Single substitutions in a nanobody against a rhodanese domain-containing protein

The target was a bacterial rhodanese domain-containing protein.

Target sequence: MAHSQRFLDLCNEARKVVKECSCDDVKQWQDEGKQFVLVDVREESEWAASRISGAEYMGRGIIERDLEGKYPALDTCIVLYCGGGYRSALSAEFIQRMGYTDVISMDGGFREWKMKSYPISK

Starting nanobody, numbered sequentially along the chain: QVQLQESGGGLVQPGSSLRLSCAASGFEFDDYWMHWVRQAPGKGPEWVSSINPDGSLTNYATSVKGRFSISRDNPSKTLYLQMNSLRPEDSAVYYCAAEDPKRAKPGPERYDYRGQGTQVTVSS

The predicted pose of the binder on its target:
Amino acid sequence: MAHSQRFLDLCNEARKVVKECSCDDVKQWQDEGKQFVLVDVREESEWAASRISGAEYMGRGIIERDLEGKYPALDTCIVLYCGGGYRSALSAEFIQRMGYTDVISMDGGFREWKMKSYPISK
Amino acid sequence: QVQLQESGGGLVQPGSSLRLSCAASGFEFDDYWMHWVRQAPGKGPEWVSSINPDGSLTNYATSVKGRFSISRDNPSKTLYLQMNSLRPEDSAVYYCAAEDPKRAKPGPERYDYRGQGTQVTVSS
């Protein structure tokens, strides 16, 4: 999907100040049993259709409101993903502003995860 | 070779201030998140504060918020921690640590580099 240049500019500025990882990193961490929370920040209809195995849902519209209630420890490792790594970079920036110190945006998102045939749930 | 060298620790009375410094070399300091982590005897490491690469975002543990201030000077490749209103429970070895945001890792492995630490003792 082609993104508008203004949207890309916004996301690229966020990506300068957030932490990122790859889909391969997340797959490896899951296989190794590392402790982190994988969060889908897409829309509910996208989540309902399919998602990364092991993920939980907190869409961009609710995550700032709900995150601390579920994960009050500010050093909880939270990995965010969306469709391609753009929306999740925006969410990661705001979550860092809330005081979370270990927030990571997965570059490539669900689209790349599926392209690599990594595990999904329906 | 990567080096992180902390300094500025010492023995002080409760209510005093100290300023810690961390001189960095051997890596692209301007691109890294920097952190202060402390460890008291017999306890595990405790995260204290973080600052992003350009210094625009700082975070603090609840136990130090309002008393401690993290800053960085990218031209001099130096990280600082201003510690005000020190308490006996602040006594610990203070380490600076560096995290590459482009190769982020979960949990304790997130710190790519850590210094040897500087001792802070608040008298009691």

All structures and changes in binding were predicted computationally, and none was confirmed by measurement.

1. The P106Y variant, altered in CDR3, seemed in the prediction to bind about as strongly as the starting design, which remained the baseline. Proline had rested against target W29, K34 and C77. Tyrosine kept those contacts, reached target Q35 and hydrogen-bonded to its backbone, but the additions brought no evident benefit.

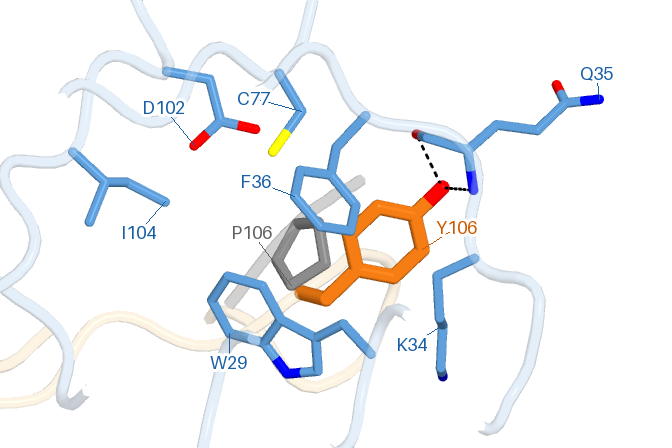
P106Y is shown with the old side chain in gray, the new one in orange and target residues, including W29, K34, Q35 and C77, in blue. The close-ups each come from a single predicted structure, whose polar contacts are dashed; a bond that most other predictions lack is treated as absent in the text.

2. The E99K variant, in CDR3, was expected to show far weaker binding than the baseline. Glutamate had formed a salt bridge with target K19, whereas the lysine variant could not be placed reliably on the target. Reversing the charge probably turned an attraction into a repulsion.

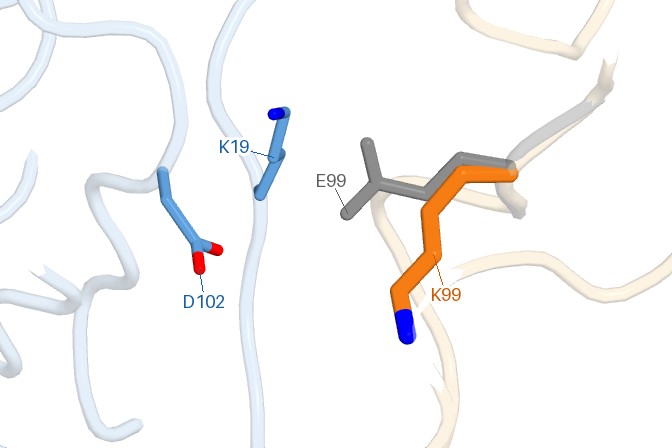
The E99K variant is laid onto the earlier design's pose beside target K19 and D102.

3. For K102D, in CDR3, the model indicated severely impaired binding. Lysine had paired with target E20 and donated a hydrogen bond to the backbone of target R15. No dependable complex emerged with aspartate, which could fill neither role and would presumably repel E20.

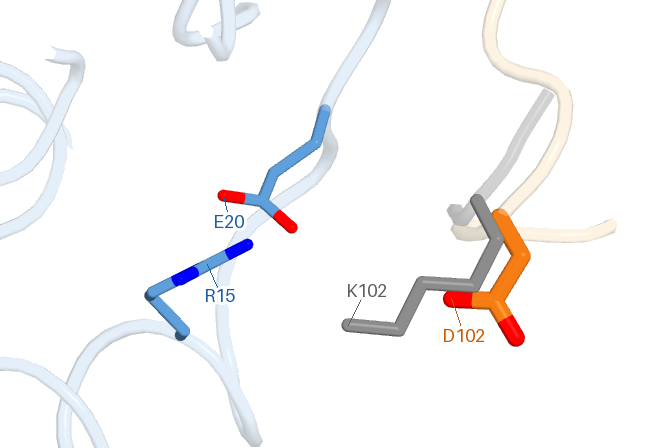
Binder substitution K102D is shown with target R15 and E20.

4. The binder bearing P101E, in CDR3, was predicted to stick to the target far worse than the baseline. Proline had lain against target K19 while its backbone hydrogen-bonded to that of target E20. The variant's position was uncertain, but the rigid ring may have been holding the loop in shape for this pairing.

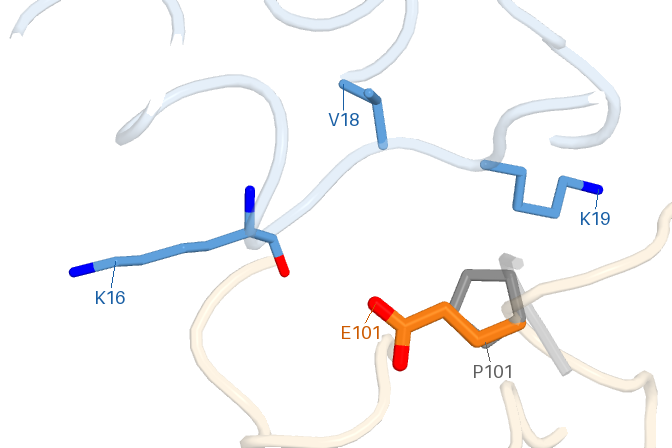
P101E is shown near target K16, V18 and K19.

5. The E99D form was computed to grip the target about as tightly as the baseline and was not kept. Aspartate preserved the salt bridge with target K19 and no longer sat close to the like charge of target D102. It lost the packing against K19, however, and binder N59 lost contact with target G99. Taken with E99K, this suggested that charge mattered more here than length.

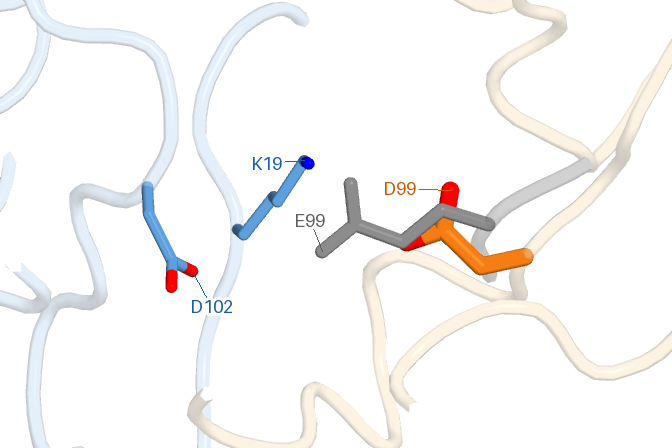
E99D is shown with target K19 and D102.

6. The P106A variant appeared in the model to bind about as strongly as the baseline, so proline stayed. Alanine still touched target W29 and exchanged K34 and C77 for F36. Since both a small and a large replacement were tolerated, this position seemed undemanding.

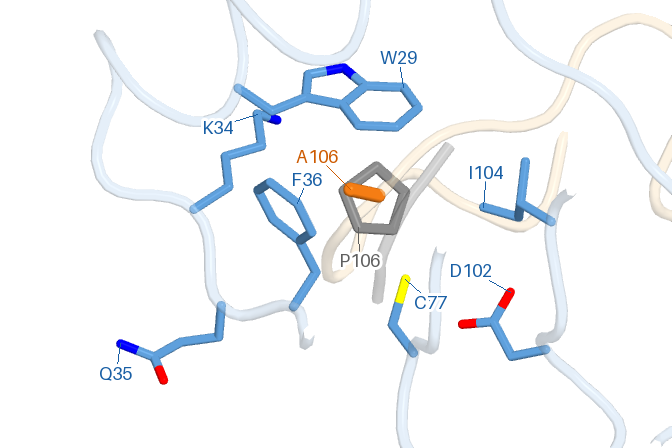
P106A is shown among target residues including W29, K34, F36 and C77.

7. The K102R variant was expected to show stronger binding and became the baseline. Lysine had bonded to target E20 and the R15 backbone, yet arginine only grazed E20 in this structure, and binder N59 lost contact with target G99. Arginine kept the positive charge and offered more hydrogen-bond donors, but the modelled contacts did not explain the gain.

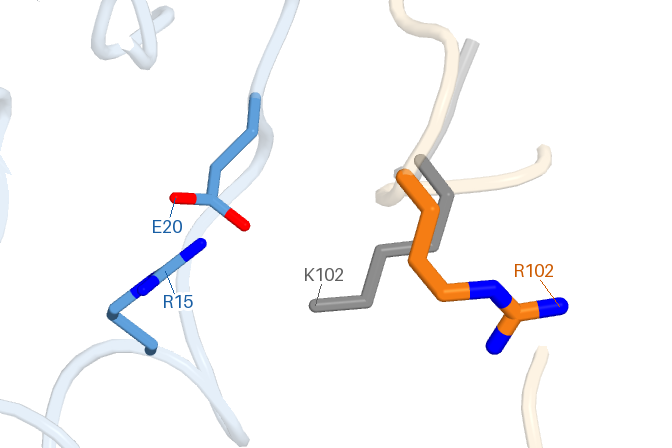
K102R is shown beside target R15 and E20.

8. For P101N, the prediction was greatly impaired binding relative to the new baseline. Asparagine retained proline's packing on target K19 and its backbone bond to E20, and added a hydrogen bond to the backbone of target V18. The contacts therefore did not account for the loss, which again may have reflected a need for proline's rigidity.

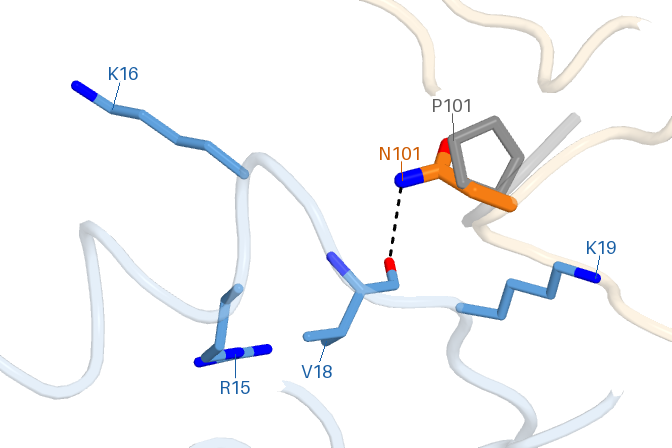
P101N is shown with target R15, K16, V18 and K19.

9. The binder bearing R103W, in CDR3, was predicted to adhere less well than the baseline. Arginine had only brushed target E20, and tryptophan found no lasting partner. Elsewhere, binder L57, N59 and R110 gained contacts with target R97, G99 and T101, respectively, while binder A104 lost its packing on target K19. A bulky aromatic group with nothing to bury against may have suited this polar edge poorly.

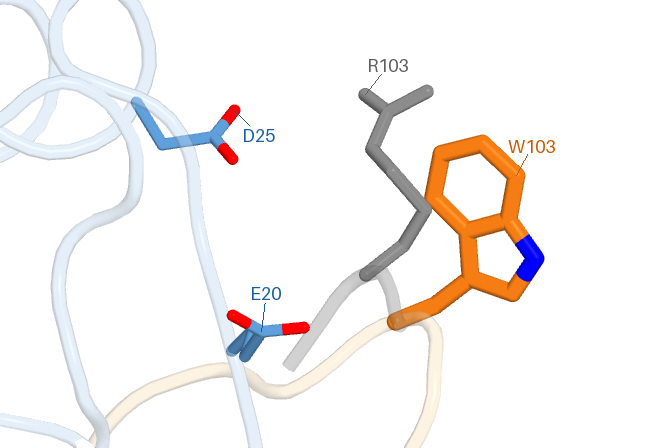
R103W is shown near target E20 and D25.

10. The A104Q form, altered in CDR3, was computed to grip the target far less tightly. Alanine had fitted against target K19 and I104 and made a backbone-to-backbone hydrogen bond with target E20. Glutamine held no stable contact, and binder P101 also came away from K19. The longer, polar side chain probably could not fit where the methyl group had sat.

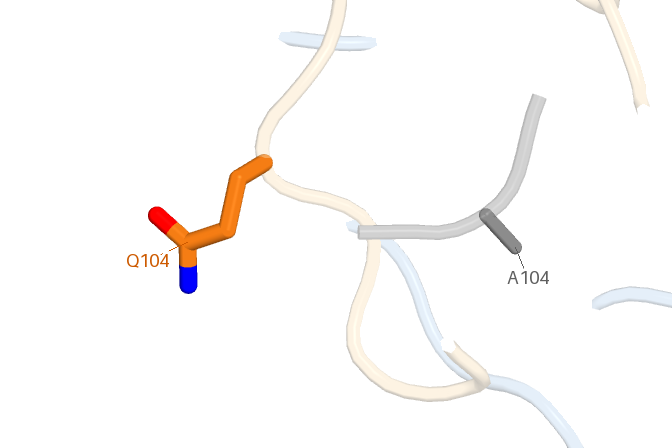
A104Q is shown with the old binder laid onto the new pose and no target residue close enough to draw.

11. The L57K variant, in CDR2, seemed from the calculation to bind far less strongly than the baseline. Leucine had leaned on Q96 in a target helix, whereas lysine yielded no trustworthy arrangement of the complex. Likely causes were the loss of nonpolar packing and the arrival of a positive charge near target R97.

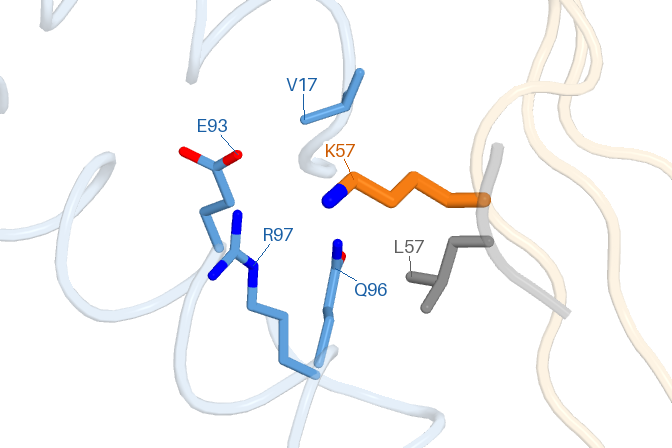
L57K is shown with target V17, E93, Q96 and R97.

12. The N52I variant, in CDR2, was expected to show stronger binding, and the substitution joined K102R in the baseline. Asparagine had scarcely reached target V17. Isoleucine packed against it, and binder W33 gained a contact with target V18. A nonpolar side chain was plausibly a better partner for valine than the amide had been.

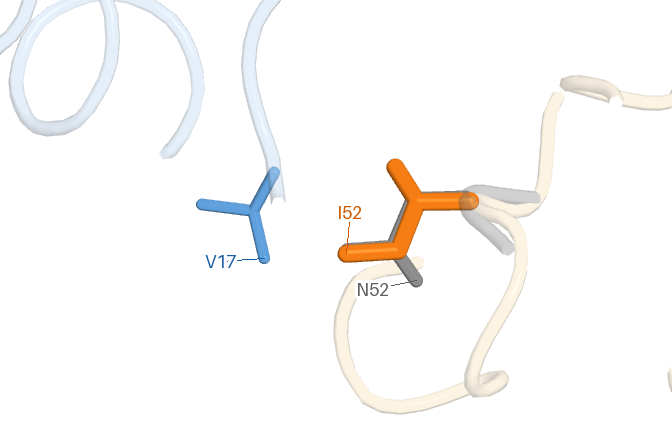
N52I is shown beside target V17.

13. For I52L, the model reported impaired binding, and isoleucine was retained. Both isomers packed on target V17, and binder L57 even gained a contact with target R97, so the contacts gave no clear reason. Isoleucine's branching close to the backbone may have provided the better fit.

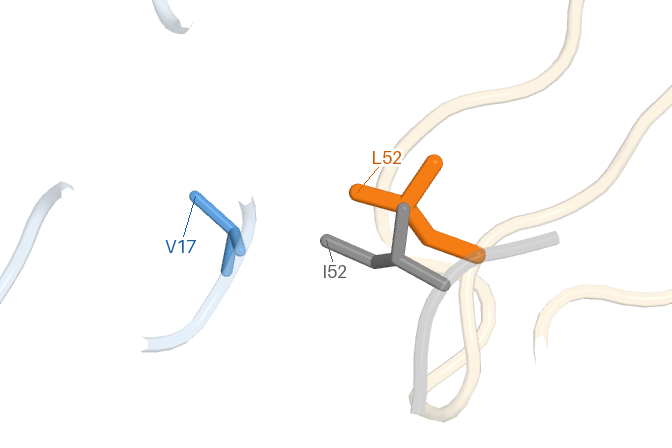
I52L is shown next to target V17.

14. The binder bearing A104I was predicted to stick worse than the baseline. Isoleucine kept alanine's contacts with target K19 and I104 and also reached target C21 and W29. However, binder positions 101 and 104 both lost their backbone bonds to target E20, and binder W33 and P101 lost their packing on target V18 and K19, respectively. As with glutamine, extra bulk probably pushed the loop away from its backbone partner.

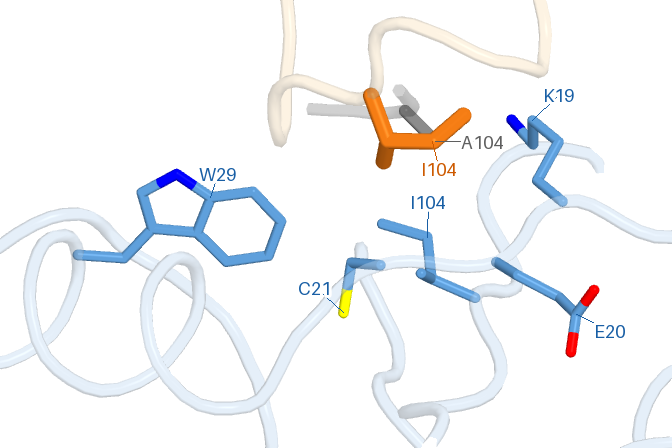
Binder substitution A104I is shown with target K19, E20, C21, W29 and I104.

15. The P101D form was computed to hold the target far less tightly than the baseline. Proline had engaged target K19 and the E20 backbone, but the aspartate variant could not be positioned with confidence. Neutral asparagine had fared badly alongside both acids, so loss of the ring was a likelier common cause than charge.

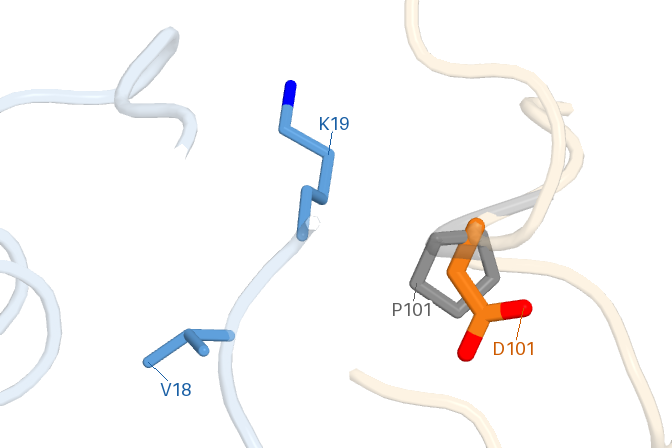
P101D is shown near target V18 and K19.

16. The R102F variant appeared in the prediction to bind less strongly than the baseline. In the model of the current baseline, arginine packed against target E20, formed a salt bridge with it and hydrogen-bonded to the backbones of target R15 and V18. Phenylalanine merely skimmed R15 and E20, presumably because its ring offered neither charge nor hydrogen-bond donors.

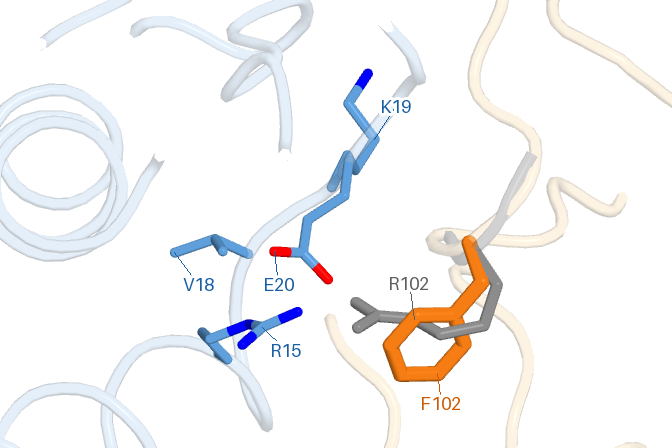
R102F is shown with target R15, V18, K19 and E20.

17. The R103N variant was expected to show stronger binding and became the baseline. Arginine had made only glancing contact with target E20, and asparagine touched E20 and D25 just as lightly, while binder R110 lost its salt bridge with target D102. These contacts left the gain unexplained. A small polar residue may have suited the loop better than arginine or tryptophan.

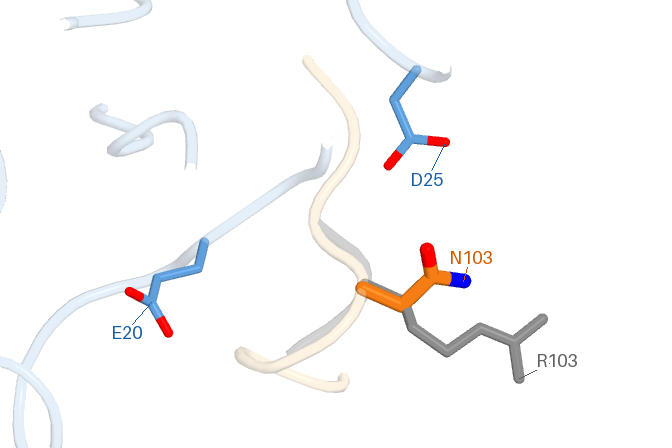
R103N is shown near target E20 and D25.

The best design combined N52I, K102R and R103N. It was predicted to bind far better than the starting nanobody, with moderate confidence in the modelled interface.

Final sequence: QVQLQESGGGLVQPGSSLRLSCAASGFEFDDYWMHWVRQAPGKGPEWVSSIIPDGSLTNYATSVKGRFSISRDNPSKTLYLQMNSLRPEDSAVYYCAAEDPRNAKPGPERYDYRGQGTQVTVSS

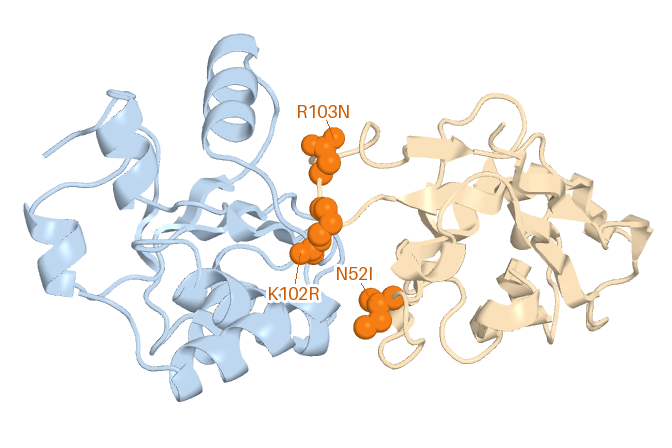
The whole final complex is shown with the target in pale blue, the binder in pale orange and the side chains that differ from the start as orange spheres.

The predictions favored a binder whose CDR3 lay closely along the target loop containing K19 and E20. Binder P101 and A104 both paired with the E20 backbone, and they appeared to need a rigid proline and a small side chain, respectively. Complementary charges accompanied this pairing: glutamate or aspartate at binder position 99 faced target K19, and a positive residue at binder position 102, preferably arginine, faced target E20. Asparagine was the best residue tried at binder position 103, while position 106, against target W29, accepted proline, alanine or tyrosine.

In CDR2, the predictions favored nonpolar packing, with binder I52 against target V17 and binder L57 against target Q96. Other contacts in the final model were never tested by substitution. These included binder W33 on target V18, K19 and Q96, binder W47, N59 and R110 at target T101, and the salt bridge from binder E109 to target K34.

The binder changes to avoid, according to the predictions, were charge reversal at 99 or 102, replacement of P101, added bulk at 104, lysine at 57, leucine at 52 and the aromatic residues tried at 102 and 103. Additional side-chain contacts did not by themselves improve predicted binding, and at position 104 they did not appear to make up for lost backbone hydrogen bonds.